Q: The target is a DUF177 domain-containing protein from the Bacteroidota/Chlorobiota group.

Target sequence: MSSRKLPGITVWIAGMETGEREFDLHVESTEIPDLVAEYMSPIHVYGKVLKRGRKLHVTYTVSTIARLVCDRSVEEYDEQITVNTELNYVLDSDLFFQQKGLELDPDDVRGLRDDAQEIDITDDVRQDLVVALPMKRVAPQFRETELPREYTTPDSGSEIDERWASLQKIQLKK

Starting minibinder: QSEEELEEELRNLIYFFEYRTDQFQELFERLRNSRAFRGLSDRQFKLIQFRFLREFREIMYREIREIKEMLREARQ

Predicted structure:
């Protein structure tokens, strides 16, 4: 997968010596390509770059509001989303080109061109936001109400293969 | 279908939705360290969960909306 080249979230590192630099970015959701539709509010990314020679350690917090659909009422509600992330980079043009097109996770050491002026964190922020969405979506006004269980019997066993097949299909599409 | 029957169907569907979501969450917990998935990062595994649950929720929301529409028509 090639890196995105247009609107996005970039952290300026040009002229940086060994040391620390803060960044405080405010972006519209439309500036993140392929962002899931739950995010239509402004996105705040606050963080730091710590440079030690050729190594750069980036930490940041993403804050925004997601518009979710309640599983009980199917009505919309807002939820505050906050995600903390750490990324590790090294100024190493050979590593940068070796990694081109590969999907990297936050634990991987990531190559940057030796002359890089900025770090593009757009895809990482996009993924931070996707994985931060809750599995169960219940609006605040319903969270203390228990559903009666008398109308549904638990599955008696092995419908596991239907669920498994669906999971395998989704995994293959990554 | 009577209003009472539709109301019961709606309650049962909402209960089913929450119960099945709990079952999927338990399934994901069991699969995380299985042979098929233990090589993935936590982010990669969460993305798979997100895509699966999104498809499930879309089906559930559609079914719930259909019953709510039928109730609205029955109450006219």
């Amino acid at each position: 997968m090639s890196s995105r080249k247009l609107p996005g979230i970039t952290v300026w590192i040009a002229g940086m010596e060994t040391g620390e630099r803060e960044f405080d970015l405010h972006v519209e959701s439309t500036e993140i390509p392929d962002l899931v539709a739950e995010y239509m509010s402004p996105i705040h990314v606050y963080g730091k770059v710590l440079k030690r020679g050729r190594k750069l350690h980036v930490t940041y917090t993403v804050s925004t509001i997601a518009r979710l659909v309640c599983d009980r009422s199917v009505e919309e509600y807002d939820e505050q989303i906050t995600v903390n992330t750490e990324l590790n980079y090294v100024l190493d043009s050979d590593l940068f080109f070796q990694q081109k097109g590969l999907e990297l996770d936050p634990d991987d050491v990531r190559g940057l061109r030796d002359d890089a002026q900025e770090i593009d964190i757009t895809d990482d922020v996009r993924q931070d936001l996707v994985v931060a969405l809750p599995m169960k979506r219940v609006a605040p006004q319903f969270r203390e109400t228990e559903l009666p269980r008398e109308y549904t019997t638990p599955d008696s066993g092995s419908e596991i293969d239907e669920r498994w097949a669906s999971l395998q299909k989704i995994q293959l599409k990554k | 279908q009577s209003e009472e029957e539709l109301e019961e169907e709606l309650r049962n569907l909402i209960y089913f939705f929450e119960y099945r979501t709990d079952q999927f969450q338990e399934l994901f917990e069991r699969l995380r360290n299985s042979r098929a998935f233990r090589g993935l990062s936590d982010r990669q595994f969460k993305l798979i969960q997100f895509r699966f649950l999104r498809e499930f929720r879309e089906i559930m929301y559609r079914e719930i909306r259909e019953i709510k529409e039928m109730l609205r028509e029955a109450r006219q």

A: All structures and binding outcomes here are computed rather than measured.

Q: The first candidate makes binder substitutions F17Y, L27V, S41N and R51A. F17 rests against target D71 and S41 against D105, R51 grazes I170 and K174, and L27 has no stable contact. How does predicted binding compare with the start?

A: It is far worse, so the start remains the incumbent. V27 reaches target I160 and W164, but Y17 and A51 have no lasting partners, and N41 only brushes D105 and P106. Those losses may outweigh the gains, though no single substitution can be blamed.

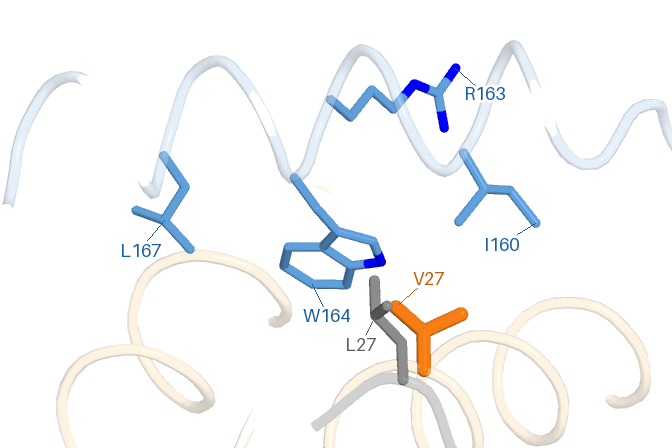
L27V near target I160, W164 and L167, with the old side chain gray, the new one orange and target residues blue. Here and below, any dashes link polar atoms that lie close in one sampled model; only those that persist from model to model count as bonds in the text.

Q: Take E8K, L27I, F28L and I64L. Of the original residues, only F28 and I64 contact the target, at L167 and V74 respectively. Is this predicted to be the better binder?

A: No, it is comparable, and the incumbent stays. The binder repositions, L28 lets go of L167, and L64 keeps V74. The contact at binder position 28 may be dispensable.

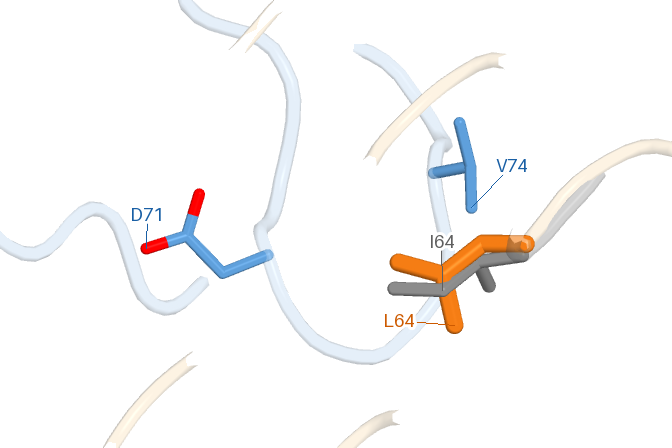
I64L beside target D71 and V74, with the old binder overlaid on the new pose.

Q: In the second helix, binder Y61 lies against target V69, D71 and V74, hydrogen bonding to D71 and the V69 backbone. Does Y61H make the binder attach better?

A: Yes, it is predicted to, and it becomes the incumbent. H61 keeps both valines and the bond to D71, while losing the backbone bond. The contacts alone don't explain the gain; perhaps a smaller polar ring fits more comfortably.

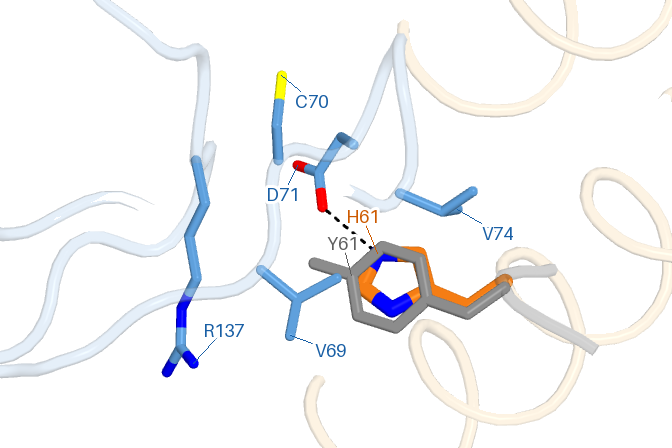
Y61H among target V69, C70, D71, V74 and R137.

Q: Binder E18, in the first helix, forms a salt bridge with target R72 and touches L147. Is E18V bad news?

A: Yes, predicted binding is worse, so it is dropped. Valine keeps L147 but cannot pair with R72, and nearby binder residues lose contacts with L147, R149 and K136. This basic patch probably favors an acidic partner.

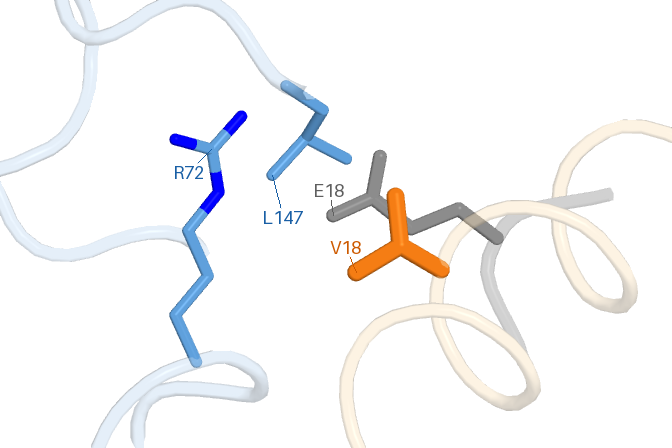
E18V beside target R72 and L147.

Q: Consider Y15H, F17L, F28L and L47K. Y15 meets target L147, R149 and T153, F17 meets D71, F28 is now unengaged, and L47 sits against Q127, V130 and V131. How does this compare with the incumbent?

A: It is predicted to bind worse and is set aside. In an altered pose, H15 keeps only L147, while L17 retains D71. K47 gains a salt bridge to E103 and a hydrogen bond to Q127 but leaves the valines. Lost hydrophobic contact is a plausible cost.

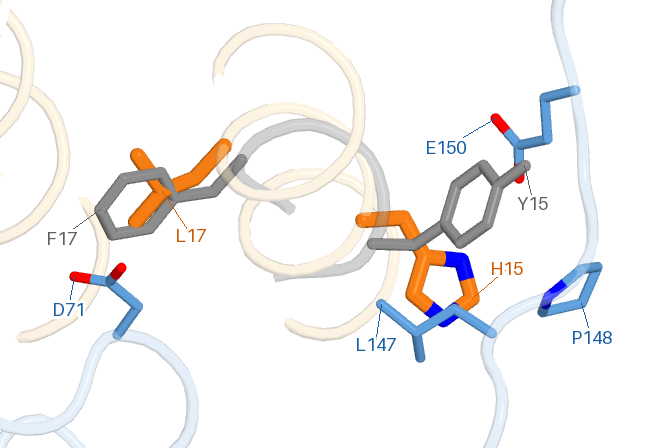
Y15H and F17L near target D71, L147 and P148, with the old binder overlaid on the new pose.

Q: Binder R20 only skims target G157. Is the R20M candidate the better binder?

A: No, it is predicted comparable and is not kept. M20 brushes target L167, and as the binder resettles, its F16 replaces its F52 against that leucine. The exchange appears to be even.

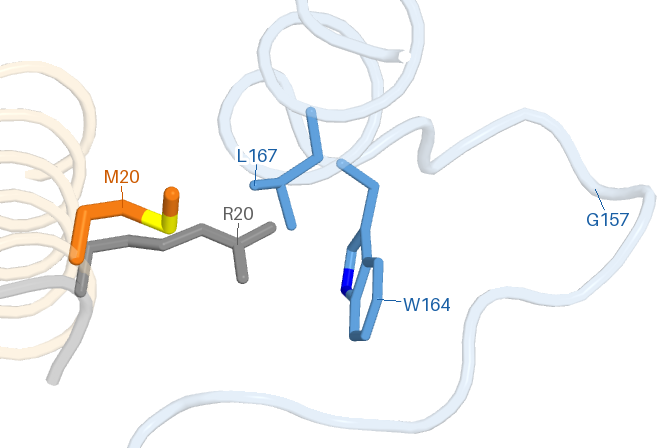
R20M near target G157, W164 and L167.

Q: What about Y15F, F24M, F56L and R57L? Y15 touches target L147, R149 and T153, F24 touches W164, and F56 is free. R57 pairs with D71, hydrogen bonds to the M135 backbone and lies against the like-charged R137. Does attachment improve?

A: No, it is predicted to weaken, and the incumbent stands. The binder moves, with F15 meeting L147 and Y151, M24 adding L167, and L56 finding I160. L57 keeps only R137, and binder F17 leaves D71. The new hydrophobic contacts may not repay the lost polar ones.

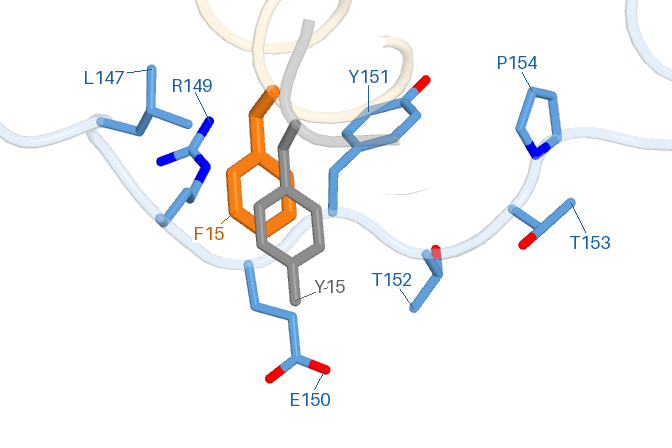
Y15F beside target L147, R149, Y151 and T153.

Q: Another candidate combines F17L, L47E, R51S and R65Y. F17 contacts target D71, L47 covers Q127, V130 and V131, R51 grazes K174, and R65 leans on V74. Is that bad news?

A: Yes, the prediction is worse, and none is retained. L17 holds D71, but S51 is unengaged and Y65 hardly reaches V74. E47 trades its hydrophobic seat for a salt bridge with target R126, possibly a poor bargain.

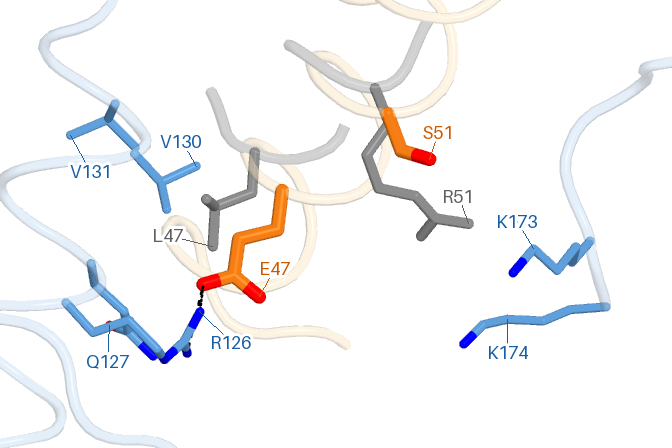
L47E and R51S with target R126, Q127, V130, V131 and K174.

Q: Binder H61 touches target V69 and V74 and hydrogen bonds to D71. How does H61E compare?

A: It is predicted to bind worse, so histidine stays. Glutamate still reaches both valines but puts a negative charge beside D71. Repulsion in place of a hydrogen bond likely explains the decline.

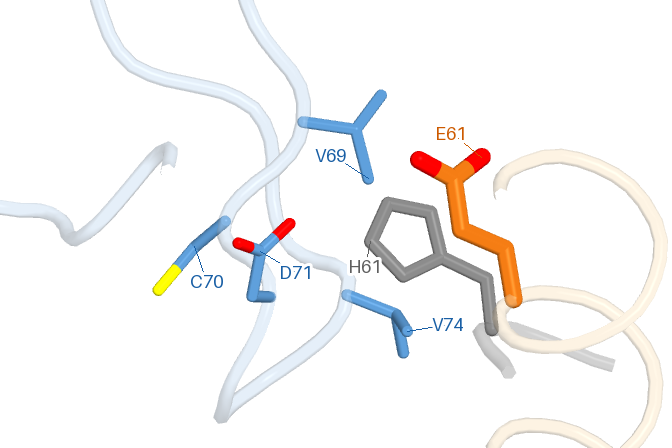
H61E among target V69, C70, D71 and V74.

Q: Binder R11 has no persistent partner on the target. Is R11A predicted to be better?

A: No, it is comparable, leaving the incumbent in place. Alanine is equally unengaged, suggesting this position lies outside the working interface.

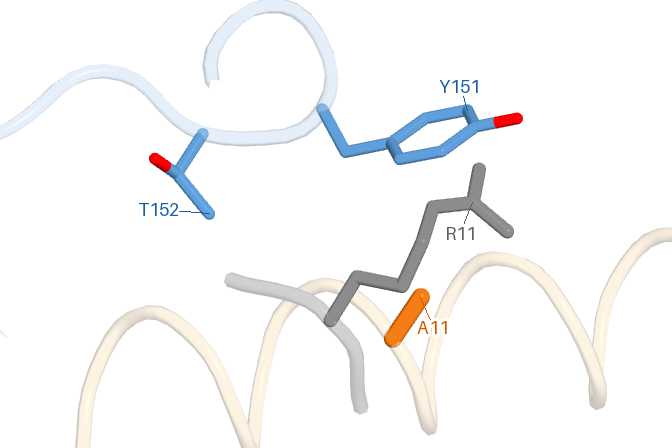
R11A near target Y151 and T152.

Q: Take F17L, L47I, R54L and R65Y. F17 meets target D71, L47 meets Q127, V130 and V131, R54 brushes V36, and R65 meets V74. Does the binder attach better?

A: No, predicted binding is far worse, and the candidate is discarded. L17 keeps D71, L54 loses touch, and Y65 only skims V74. Though hydrophobic, I47 keeps just Q127, so side-chain shape may matter for reaching the valines. However, every candidate that changes L47 also carries F17L, so their effects cannot be separated.

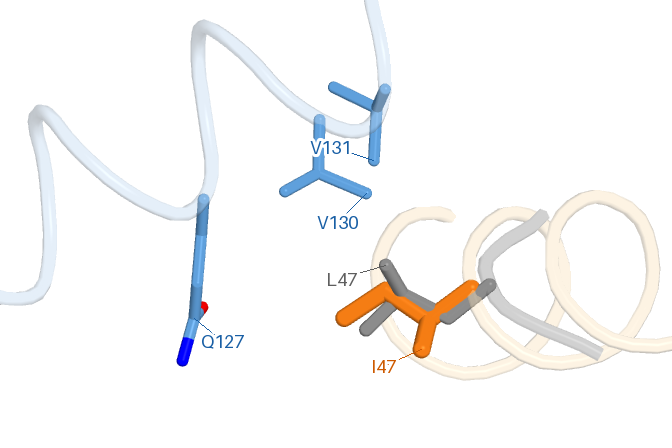
L47I beside target Q127, V130 and V131.

Q: Now consider E18D, F50T, I64M and K68Y. E18 pairs with target R72 and touches L147, F50 nestles against V36, V130 and L133, I64 touches V74, and K68 hydrogen bonds to the S73 backbone. Is this bad news?

A: No, it is predicted to bind better and becomes the incumbent. In a changed pose, D18 keeps L147 and forms salt bridges with K136 and R149. M64 spans D71, R72 and V74, while Y68 lies over S73 and V74 and hydrogen bonds to the R72 backbone. T50 merely grazes V130 and V131. The new charge pairing and broader coverage around V74 may outweigh that loss, but no substitution earns credit alone.

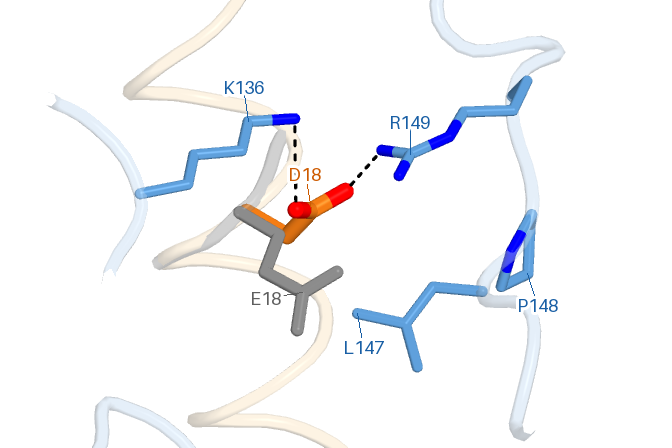
E18D with target K136, L147, P148 and R149, with the old binder overlaid on the new pose.

Q: Binder Y19 makes no stable target contact in this incumbent. How does Y19R compare?

A: Predicted binding is about the same, and it is not adopted. The binder moves, but arginine finds no partner either, which probably explains the indifference.

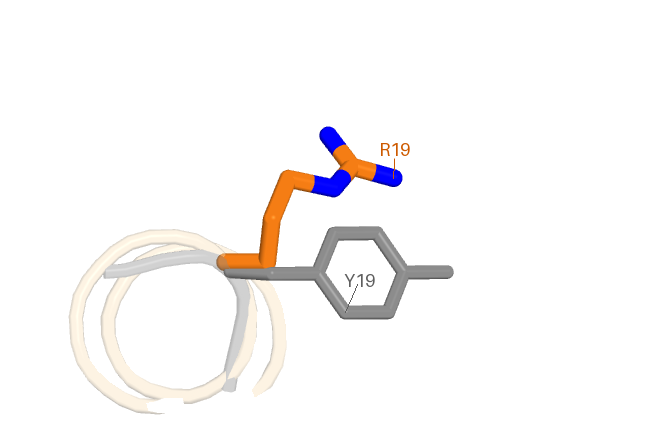
Y19R, with the old binder overlaid on the new pose and no target residue near enough to draw.

Q: Binder L53 rests against target M135. Is L53M the better binder?

A: No, it is predicted comparable, so leucine stays. Methionine keeps the contact despite some repositioning, suggesting either hydrophobic side chain serves.

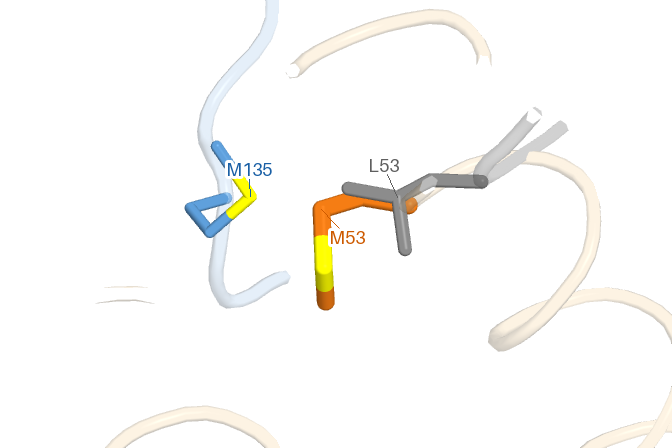
L53M beside target M135.

Q: Binder R57 hydrogen bonds to the target's M135 backbone and lies against the like-charged R137. Does R57H improve attachment?

A: No, the prediction is about as before, and arginine stays. H57 keeps the bond, touches M135 and R137, and avoids the charge clash. As the binder resettles, its R43 loses a salt bridge to target D124, so gains and losses may cancel.

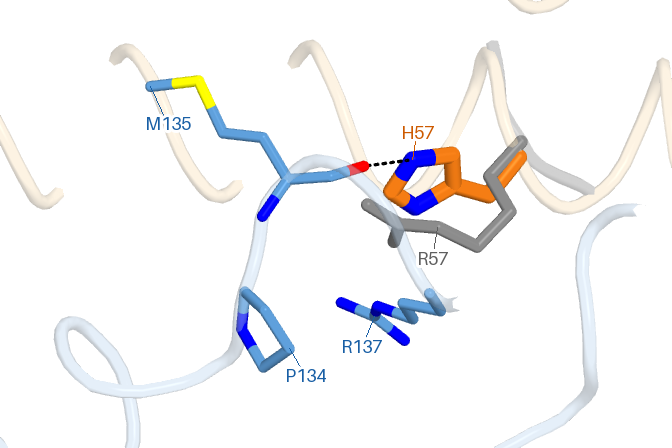
R57H with target P134, M135 and R137, with the old binder overlaid on the new pose.

Q: Which design is best overall?

A: The one carrying Y61H together with E18D, F50T, I64M and K68Y. It is predicted to bind better than the start, with a confidently modelled interface.

Final sequence: QSEEELEEELRNLIYFFDYRTDQFQELFERLRNSRAFRGLSDRQFKLIQTRFLREFREIMHREMREIYEMLREARQ

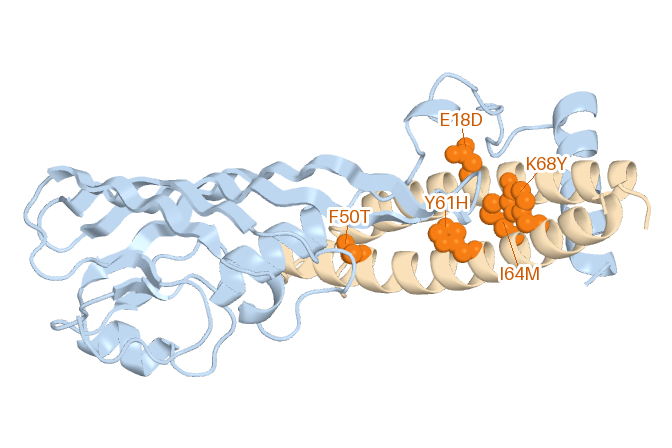
The final complex, with the target pale blue, the binder pale orange and side chains differing from the start as orange spheres.

Q: What does this target want from a binder?

A: The predictions favor histidine at binder position 61, hydrogen bonding to target D71 between V69 and V74, and an acid at 18, facing basic R72, K136 or R149. Single substitutions support both. Methionine at 64 and tyrosine at 68, covering the target's R72 to V74 stretch, are favored only as part of a group.

The modelled interface also rests on binder I14 and Y15 against target L147, F17 against D71, D22 pairing with K136 and R149, R43 pairing with D124, and L47 over V130 and V131, though none is tested alone. Against target M135, position 53 accepts leucine or methionine, and 57 accepts arginine or histidine, both able to donate a hydrogen bond. Positions 11, 19 and 20 tolerate the changes tried.

The predictions argue against an acid at 61, against losing the acid at 18 and, less firmly, against replacing F17 and L47 together.